The target is a DUF3313 domain-containing protein from a Pseudomonadota bacterium.

Target sequence: MRFVLAAASLAALAFAQTASAQSVTLAPVSFAPEFQARVDNDIGADQGDVLRARVQRAIGAALARRGASVVAGAPVTIEVDVVNAVPNRVTVQQLRSRYTLDAGPTVQLGGADLHAVLRGSNGTTLAEVVYRRYDYDFTDIVGPPAMWTSADRTIARFAERVADAYVAQTGAR

Starting binder, a 75-residue minibinder: EKTLEELFEELKEKDPEMLEALKKVADEKAQRVMAELILRGEVKKAEPMKSKDQNFVQFEYKDGTEFKFPAEPPQ

Predicted structure:
């Protein structure tokens, strides 16, 4: 920047910098041991990767709606554990490993059980969030479901609640 | 924006048992946020809880969400 242009540009940058968003770290999503075993031996590792990405994206979006962004090394870390998740359709690995499954129109009740812990920079627990929701019956499934339709609804609500807990700790809006 | 004292006065009128639990939350920012959520009718239940020698207050939302916040530490 030139001295004359730098003066005008620095004023604009200083104003933008004073409106900075809050920062939070999101640890890699983990699976509880029993659910990890189901992913490895039944649901399939490919769907485990999909599910982790869905959880990460949902939390990032919920935090962004509250003016917070996910970065490395922030003072608050969110740790997420998927305790359970059930797909609405048979996965490729389930189909491959089972002789009698019909790959076609099979639809099943789905949902998830999700836990989060918010930790401070010294490792203390700041908050804990637990949300679990499963379809009660097929009337809970509106229209033809995708693989994770019901789990996504649970994940979306959980992500909003995690962001609420973060705001409660930091005063971010 | 209401002060924490004003929120507490409203909550005392509506749900004094919930207020007693809320006052045990260590962080005043968390107290304020939870007070507003309780007054909006989103919280069903609050109770003290102890886990691994640490005190918490657990809040249960009407939608089934469970939140835990650290309680005031022992003196």
């Amino acid at each position: 920047m030139r001295f004359v242009l730098a003066a005008a540009s620095l004023a604009a940058l200083a104003f933008a910098q004073t409106a900075s968003a809050q920062s939070v770290t999101l640890a890699p999503v983990s699976f509880a041991p029993e659910f990890q075993a189901r992913v490895d031996n039944d649901i399939g590792a490919d769907q485990g990767d999909v599910l982790r990405a869905r959880v990460q994206r949902a939390i990032g979006a919920a935090l962004a709606r509250r003016g917070a962004s996910v970065v490395a090394g922030a003072p608050v870390t969110i740790e997420v554990d998927v305790v359970n998740a059930v797909p609405n359709r048979v996965t490729v690995q389930q189909l491959r490993s089972r002789y009698t499954l019909d790959a076609g129109p099979t639809v099943q009740l789905g949902g998830a059980d999700l836990h989060a812990v918010l930790r401070g920079s010294n490792g203390t627990t700041l908050a804990e969030v637990v949300y679990r929701r499963y379809d009660y019956d097929f009337t809970d499934i509106v229209g033809p479901p995708a693989m994770w339709t019901s789990a996504d609804r649970t994940i979306a609500r959980f992500a909003e609640r995690v962001a609420d807990a973060y705001v409660a700790q930091t005063g971010a809006r | 924006e209401k002060t924490l004292e004003e929120l507490f006065e409203e909550l005392k009128e509506k749900d004094p048992e919930m207020l007693e639990a809320l006052k045990k939350v260590a962080d005043e920012k968390a107290q304020r946020v939870m007070a507003e959520l309780i007054l909006r009718g989103e919280v069903k239940k609050a109770e003290p809880m102890k886990s691994k020698d640490q005190n918490f207050v657990q809040f249960e939302y009407k939608d089934g969400t469970e939140f835990k916040f650290p309680a005031e530490p022992p003196q």

Every structure and every change in binding described here is a computational prediction, unconfirmed by measurement.

The first design carries P70M. Pro70, on the binder's third strand, rests against Leu126 of a target strand. With the starting design as reference, predicted binding is far worse. The variant has no reliable placement on the target, so its new contacts cannot be read. Proline restrains the backbone and offers a compact nonpolar surface, and a long, flexible methionine may supply neither. The starting sequence remains the working design.

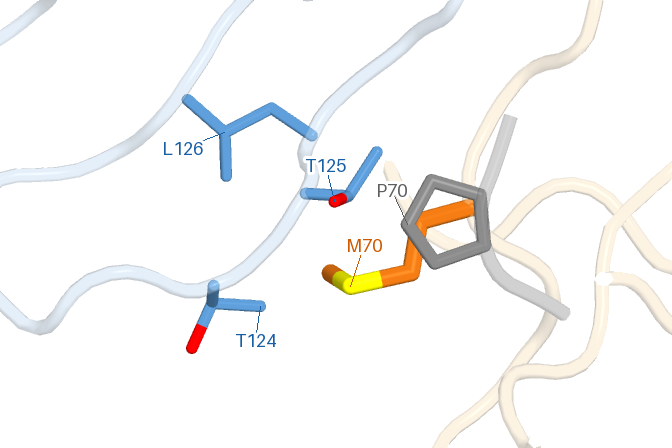
P70M beside target Thr124, Thr125 and Leu126, with the old side chain in gray, the new one in orange and the target's residues in blue. Here and below, any dashes link polar atoms that lie close in one sampled model; only those that persist from model to model count as bonds in the text.

The next design combines F69L/P70Y. Binder Phe69 lies against target Ala127 and Ala168, spanning a strand and a helix, while Pro70 meets Leu126. Here the pair sharply lowers predicted binding, and it is dropped. No dependable complex emerges. Leucine may cover the alanines less well than a flat ring, or tyrosine may be a poor substitute for proline, but the two effects cannot be separated.

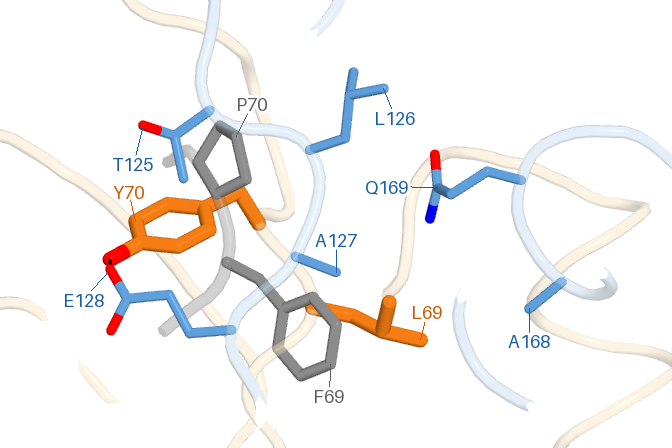
F69L/P70Y near target Leu126, Ala127, Ala168 and Gln169.

D63W alters a binder loop, where Asp63 forms salt bridges with Arg157 and Arg161 of the target helix. Against the working design, this variant is predicted to be much weaker and is set aside. Its position on the target is unresolved. Tryptophan can stack against arginine, but it is bulky and uncharged, and the loss of the charge pairing is a likely cause.

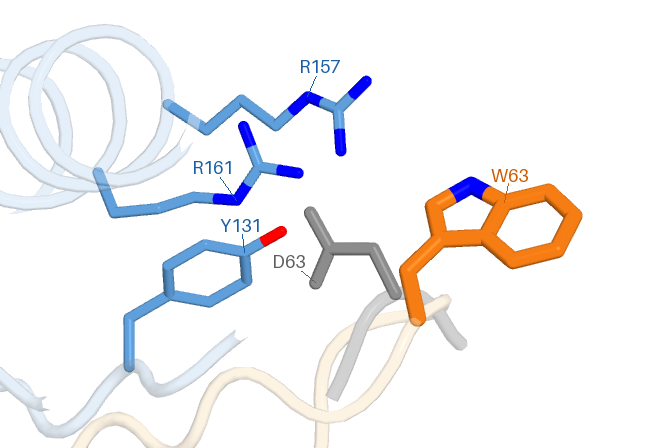
D63W with target Tyr131, Arg157 and Arg161.

E66D/F67Y changes neighbors on the binder's third strand. Glu66 makes a backbone hydrogen bond with target Val130 and a salt bridge with Arg132; Phe67 sits against Val129, Arg161 and Asp164. The computed verdict is strongly detrimental, and neither edit is kept. The model finds no convincing bound arrangement. Aspartate has a shorter reach and is less suited to a strand than glutamate, while tyrosine brings a hydroxyl into a partly nonpolar site. Either could be responsible.

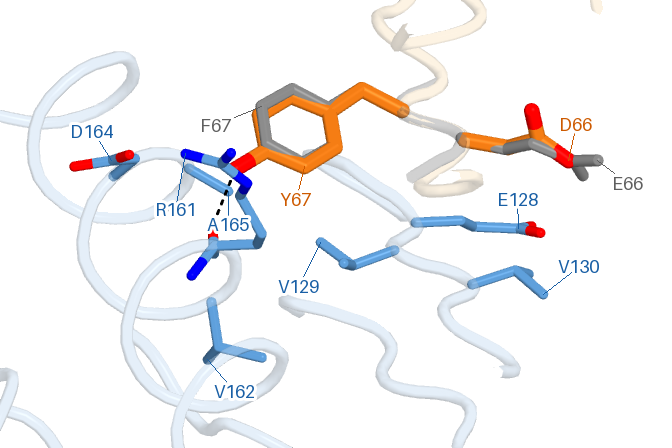
E66D/F67Y among target Val129, Val130, Arg161 and Asp164.

In D27N/Q54I, both edits fall at the margin of the interface. Binder Asp27, in a loop, grazes target Ala168 and Gln169, and Gln54, on the second strand, only brushes Thr125. Introducing the pair leaves predicted affinity about unchanged, so the working design stands. Asn27 gains a hydrogen bond to Gln169, binder Lys29 gains one to the backbone of Thr170, and Ile54 stays in faint contact with Thr125. Exposed hydrogen bonds often add little, because they replace bonds to water, which may be the case here.

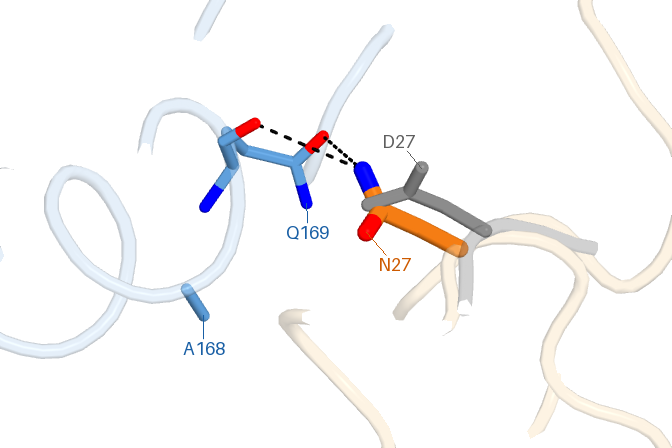
D27N beside target Ala168 and Gln169.

Y61F removes a hydroxyl from the binder's second strand, where Tyr61 leans on target Arg161. With this edit, the complex is expected to form much more readily, and the variant becomes the working design. Phe61 keeps the contact with Arg161. Elsewhere, binder Val33 gains contact with target Val167, and Glu66 loses its salt bridge with Arg132. The ring evidently suffices against the arginine, and removing the hydroxyl may spare the cost of burying a polar group or let the binder settle differently. The contacts alone do not account for so large a gain.

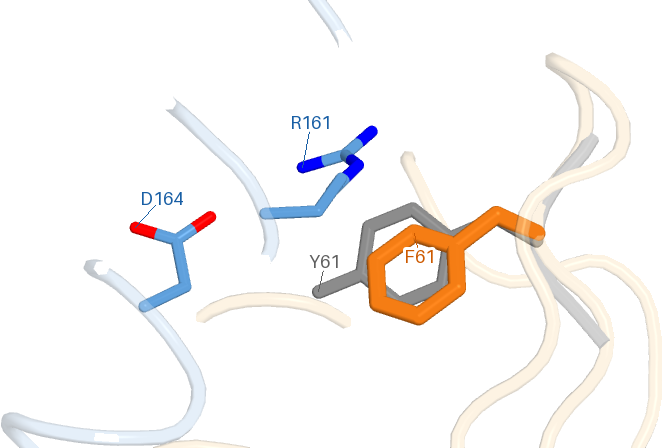
Y61F next to target Arg161 and Asp164.

The following design carries F67N/P70D. Binder Phe67 now touches target Val129, Arg161, Asp164 and Ala165, and Pro70 still meets Leu126. Relative to the working design, the prediction is far worse, and the edits are discarded. No credible binding mode is found. Both edits put small polar groups where nonpolar side chains covered the target, which plausibly explains the loss without showing which matters more.

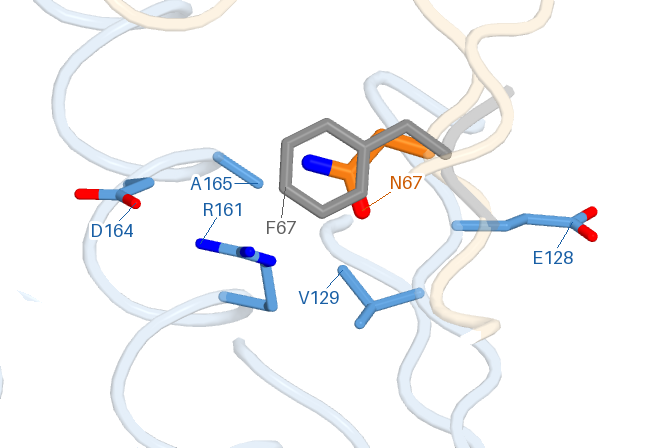
F67N with target Val129, Arg161, Asp164 and Ala165.

D63K reverses the charge of the binder aspartate that pairs with target Arg157 and Arg161. Here the edit greatly lowers predicted binding, and Asp63 stays. The binder cannot be placed with any certainty. As with tryptophan, the salt bridges are no longer possible, and lysine probably adds repulsion from the arginines.

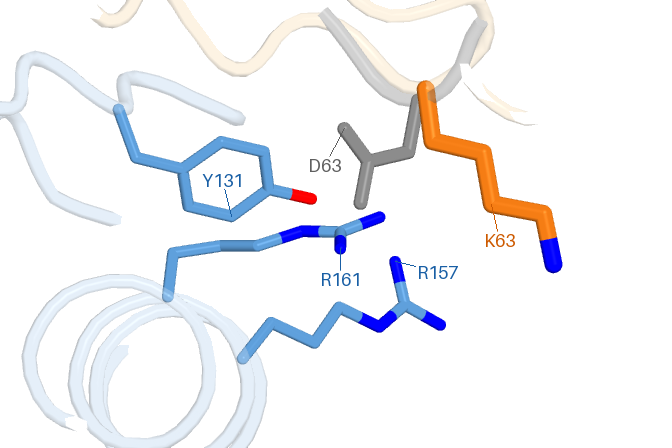
D63K with target Tyr131, Arg157 and Arg161.

T65L edits the binder's third strand, where Thr65 lies against target Arg161. Compared with the working design, binding is modelled as far weaker, so threonine is retained. There is no trustworthy structure in which to inspect the leucine. Threonine is small, favors strands and can hydrogen bond through its hydroxyl; a larger, purely nonpolar side chain may crowd the arginine while offering it no polar partner.

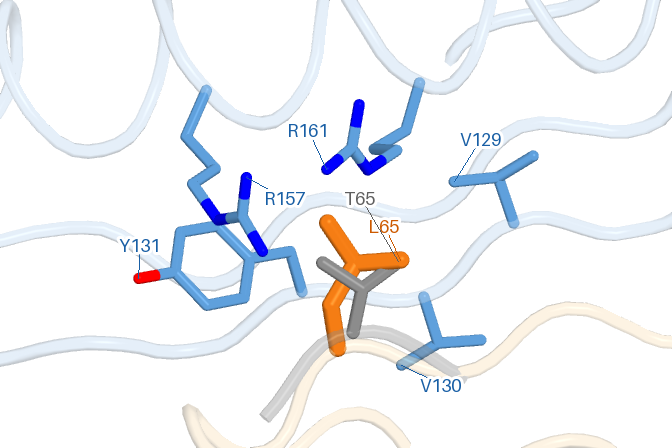
T65L near target Val130, Tyr131, Arg157 and Arg161.

K68E is another charge reversal. Binder Lys68 engages target Glu128 through a backbone hydrogen bond, side-chain packing and a salt bridge. The variant is computed to be severely detrimental and is not carried forward. Its bound geometry remains uncertain. Glutamate could make the same backbone bond, so the likelier difficulty is a negative charge placed directly beside Glu128.

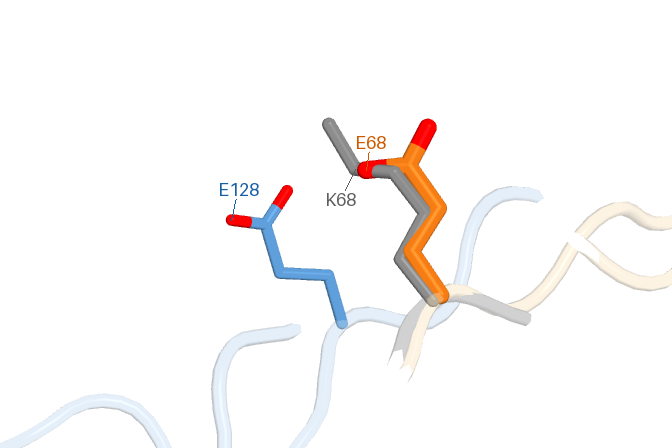
K68E beside target Glu128, with the variant laid onto the earlier design's pose.

D27S/F56M pairs a loop edit with one on the binder's second strand. Asp27 skims target Ala168 and Gln169, and Phe56 rests on Thr125. Introducing these edits increases predicted affinity, and both enter the working design. Ser27 makes only slight contact with Ala168, while Met56 lightly touches Thr125 and Glu128. Such sparse contacts do not explain the improvement. A flexible methionine may fit this edge more easily than a rigid ring, but neither edit can be credited alone.

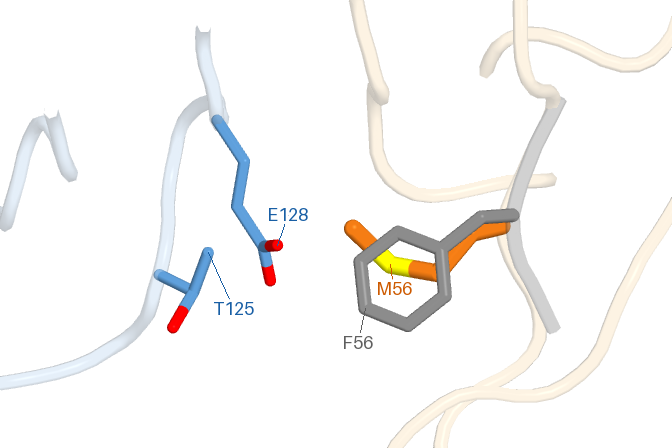
F56M with target Thr125 and Glu128.

D63N replaces the binder carboxylate that bridges to target Arg157 and Arg161 with an amide of nearly the same shape. If the binder takes this edit, the complex is predicted to form far less readily, and the working design is unchanged. The model again fails to settle on a placement. Asparagine keeps the size and polarity of aspartate, so this result, together with those for tryptophan and lysine, points to the negative charge as the feature that matters.

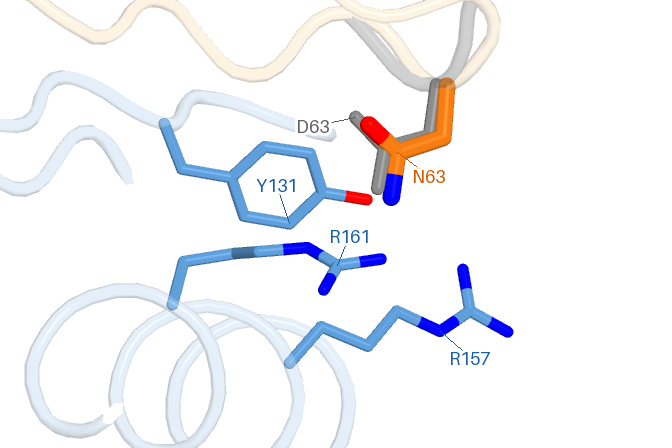
D63N with target Tyr131, Arg157 and Arg161.

K29P/F61Y puts a proline in the binder's third helix and restores the original tyrosine on its second strand. Beforehand, Lys29 contacts target Thr170 and Phe61 contacts Arg161. With the working design as reference, the computed result is far worse, and the pair is rejected. Pro29 just reaches Ala168 and Gly171, Tyr61 still lies on Arg161, and binder Val33 loses the contact with Val167 that appeared with Y61F. Undoing that favorable edit probably contributes. Proline, which lacks a backbone amide hydrogen, may also disturb the helix, but its share is unknown.

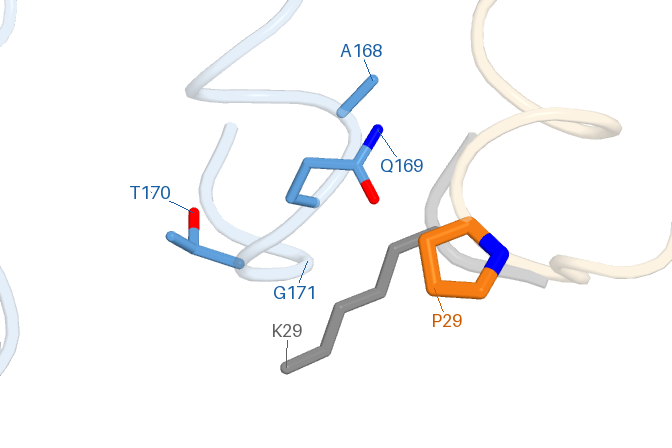
K29P near target Ala168, Gln169, Thr170 and Gly171.

E1Y changes the binder's N-terminal residue, a glutamate with no lasting contact with the target. Here the edit keeps predicted binding roughly steady, and it is not adopted. Tyr1 finds no consistent partner either. An aromatic ring presumably has little to offer from a position outside the interface.

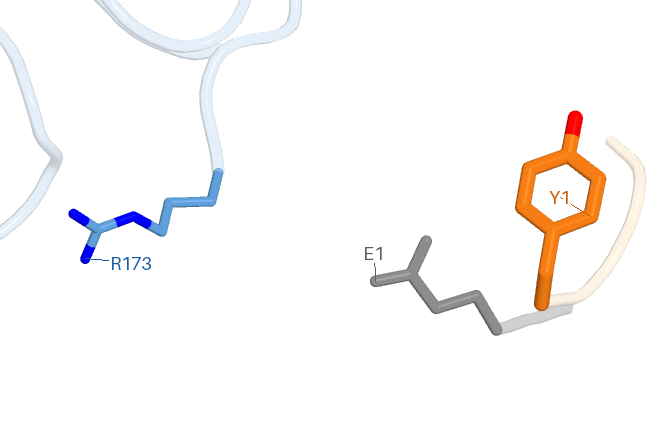
E1Y shown with target Arg173.

V33F/K68L alters both the binder's third helix and its third strand. Val33 sits against target Val167 and Ala168. Lys68 lies along Glu128 and shares a backbone hydrogen bond with it, though their salt bridge is absent at this stage. Set against the working design, the variant is predicted to be stronger and takes its place. Phe33 covers Asp164 and Ala168, and Leu68 preserves both the packing and the backbone bond with Glu128.

The surrounding contacts shift as well. Binder Ser51 gains a hydrogen bond to Glu128, Thr65 gains one to Arg161, and Glu66 comes against Val130. Binder Ala30 loses its backbone bond with Ala168, while Phe67 and Phe69 lose contact with Asp164 and Ala168, respectively. The new ring may be taking over helix surface that these phenylalanines covered, although its benefit cannot be separated from that of leucine. Position 68 apparently needs no positive charge, which supports repulsion as the explanation for K68E.

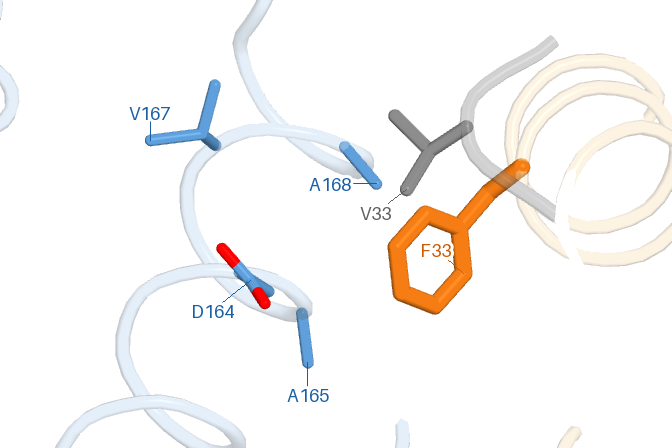
V33F against target Asp164, Ala165, Val167 and Ala168.

F69R replaces the binder ring that now rests on target Ala127. The predicted verdict is heavily detrimental, and Phe69 is kept. No well-defined complex is obtained. An alanine methyl group gives a charged side chain nothing to pair with, so arginine is probably costly to bury where phenylalanine fits comfortably.

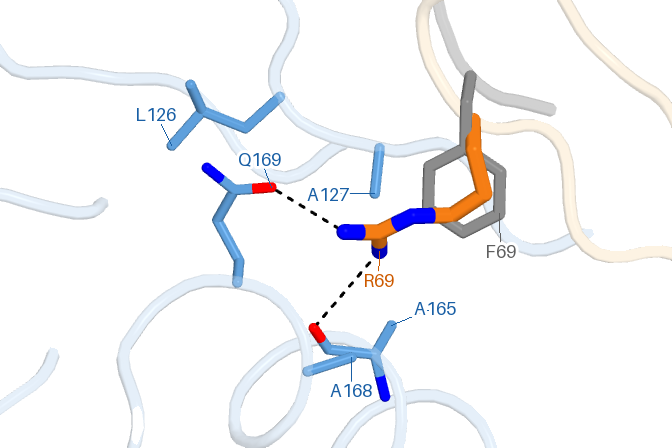
F69R among target Leu126, Ala127, Ala165, Ala168 and Gln169.

F67I exchanges a ring for a branched aliphatic side chain on the binder's third strand, where Phe67 contacts target Val129 and Arg161. Introducing it increases predicted affinity, and the variant becomes the working design. Ile67 lies against Arg161 and Ala165. Binder Ser27 gains a hydrogen bond to Gln169, Ala30 recovers its backbone bond with Ala168, and Phe33 extends to Val167. In exchange, binder Glu42 loses a salt bridge with Arg161, and Glu66 loses its packing against Val130 and a salt bridge with Arg132 that had reappeared. Isoleucine favors strands, and its smaller size may let the binder's helix sit closer now that Phe33 is present. It also keeps the position nonpolar, unlike the tyrosine and asparagine tried in earlier paired edits.

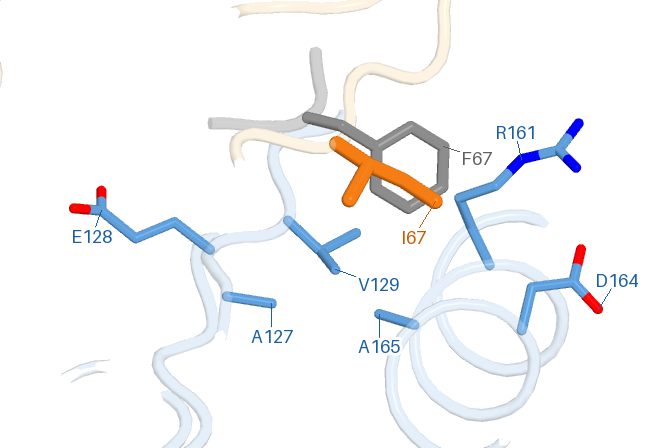
F67I with target Val129, Arg161, Asp164 and Ala165.

This design is the best overall. It carries D27S/V33F/F56M/Y61F/F67I/K68L, has a confidently modelled interface, and is predicted to bind far better than the starting binder.

Final binder sequence: EKTLEELFEELKEKDPEMLEALKKVASEKAQRFMAELILRGEVKKAEPMKSKDQNMVQFEFKDGTEILFPAEPPQ

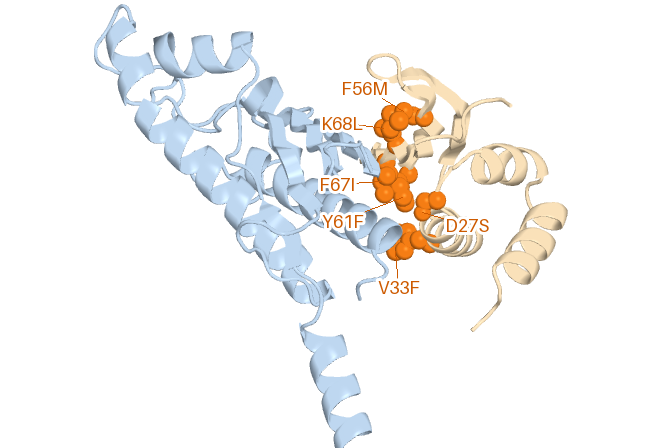
The whole final complex, with the target in pale blue, the binder in pale orange and the side chains that differ from the start as orange spheres.

The predictions favor a binder that pairs with the target's strand and covers the adjacent helix. Binder positions 66 and 68 supply backbone hydrogen bonds to target Val130 and Glu128, with leucine serving at 68. Around target Arg157 and Arg161, the preferred binder residues are a negatively charged Asp63, a small, hydrogen-bonding Thr65, and phenylalanine rather than tyrosine at 61. Nonpolar side chains fill out the interface: Ile67 against Arg161 and Ala165, Phe69 against Ala127, Ala168 and Gln169, Pro70 against Leu126, and Phe33 against Asp164, Val167 and Ala168. At the edges, binder Ser27 and Ala30 hydrogen bond to Gln169 and Ala168, and Ser51 and Met56 meet Glu128. The support for Ser27, Phe33, Met56 and Leu68 comes only from paired edits.

The predictions disfavor removing or reversing the charge at binder position 63, and placing leucine at 65, glutamate at 68 or arginine at 69. Every design that replaces Pro70 fares poorly, as do those with a polar group at 67, though among these only P70M is tested alone. Extra hydrogen bonds at the rim and the salt bridge to target Arg132 appear to matter less than the charge pairing with the helix arginines and a close nonpolar fit between the target's strand and helix.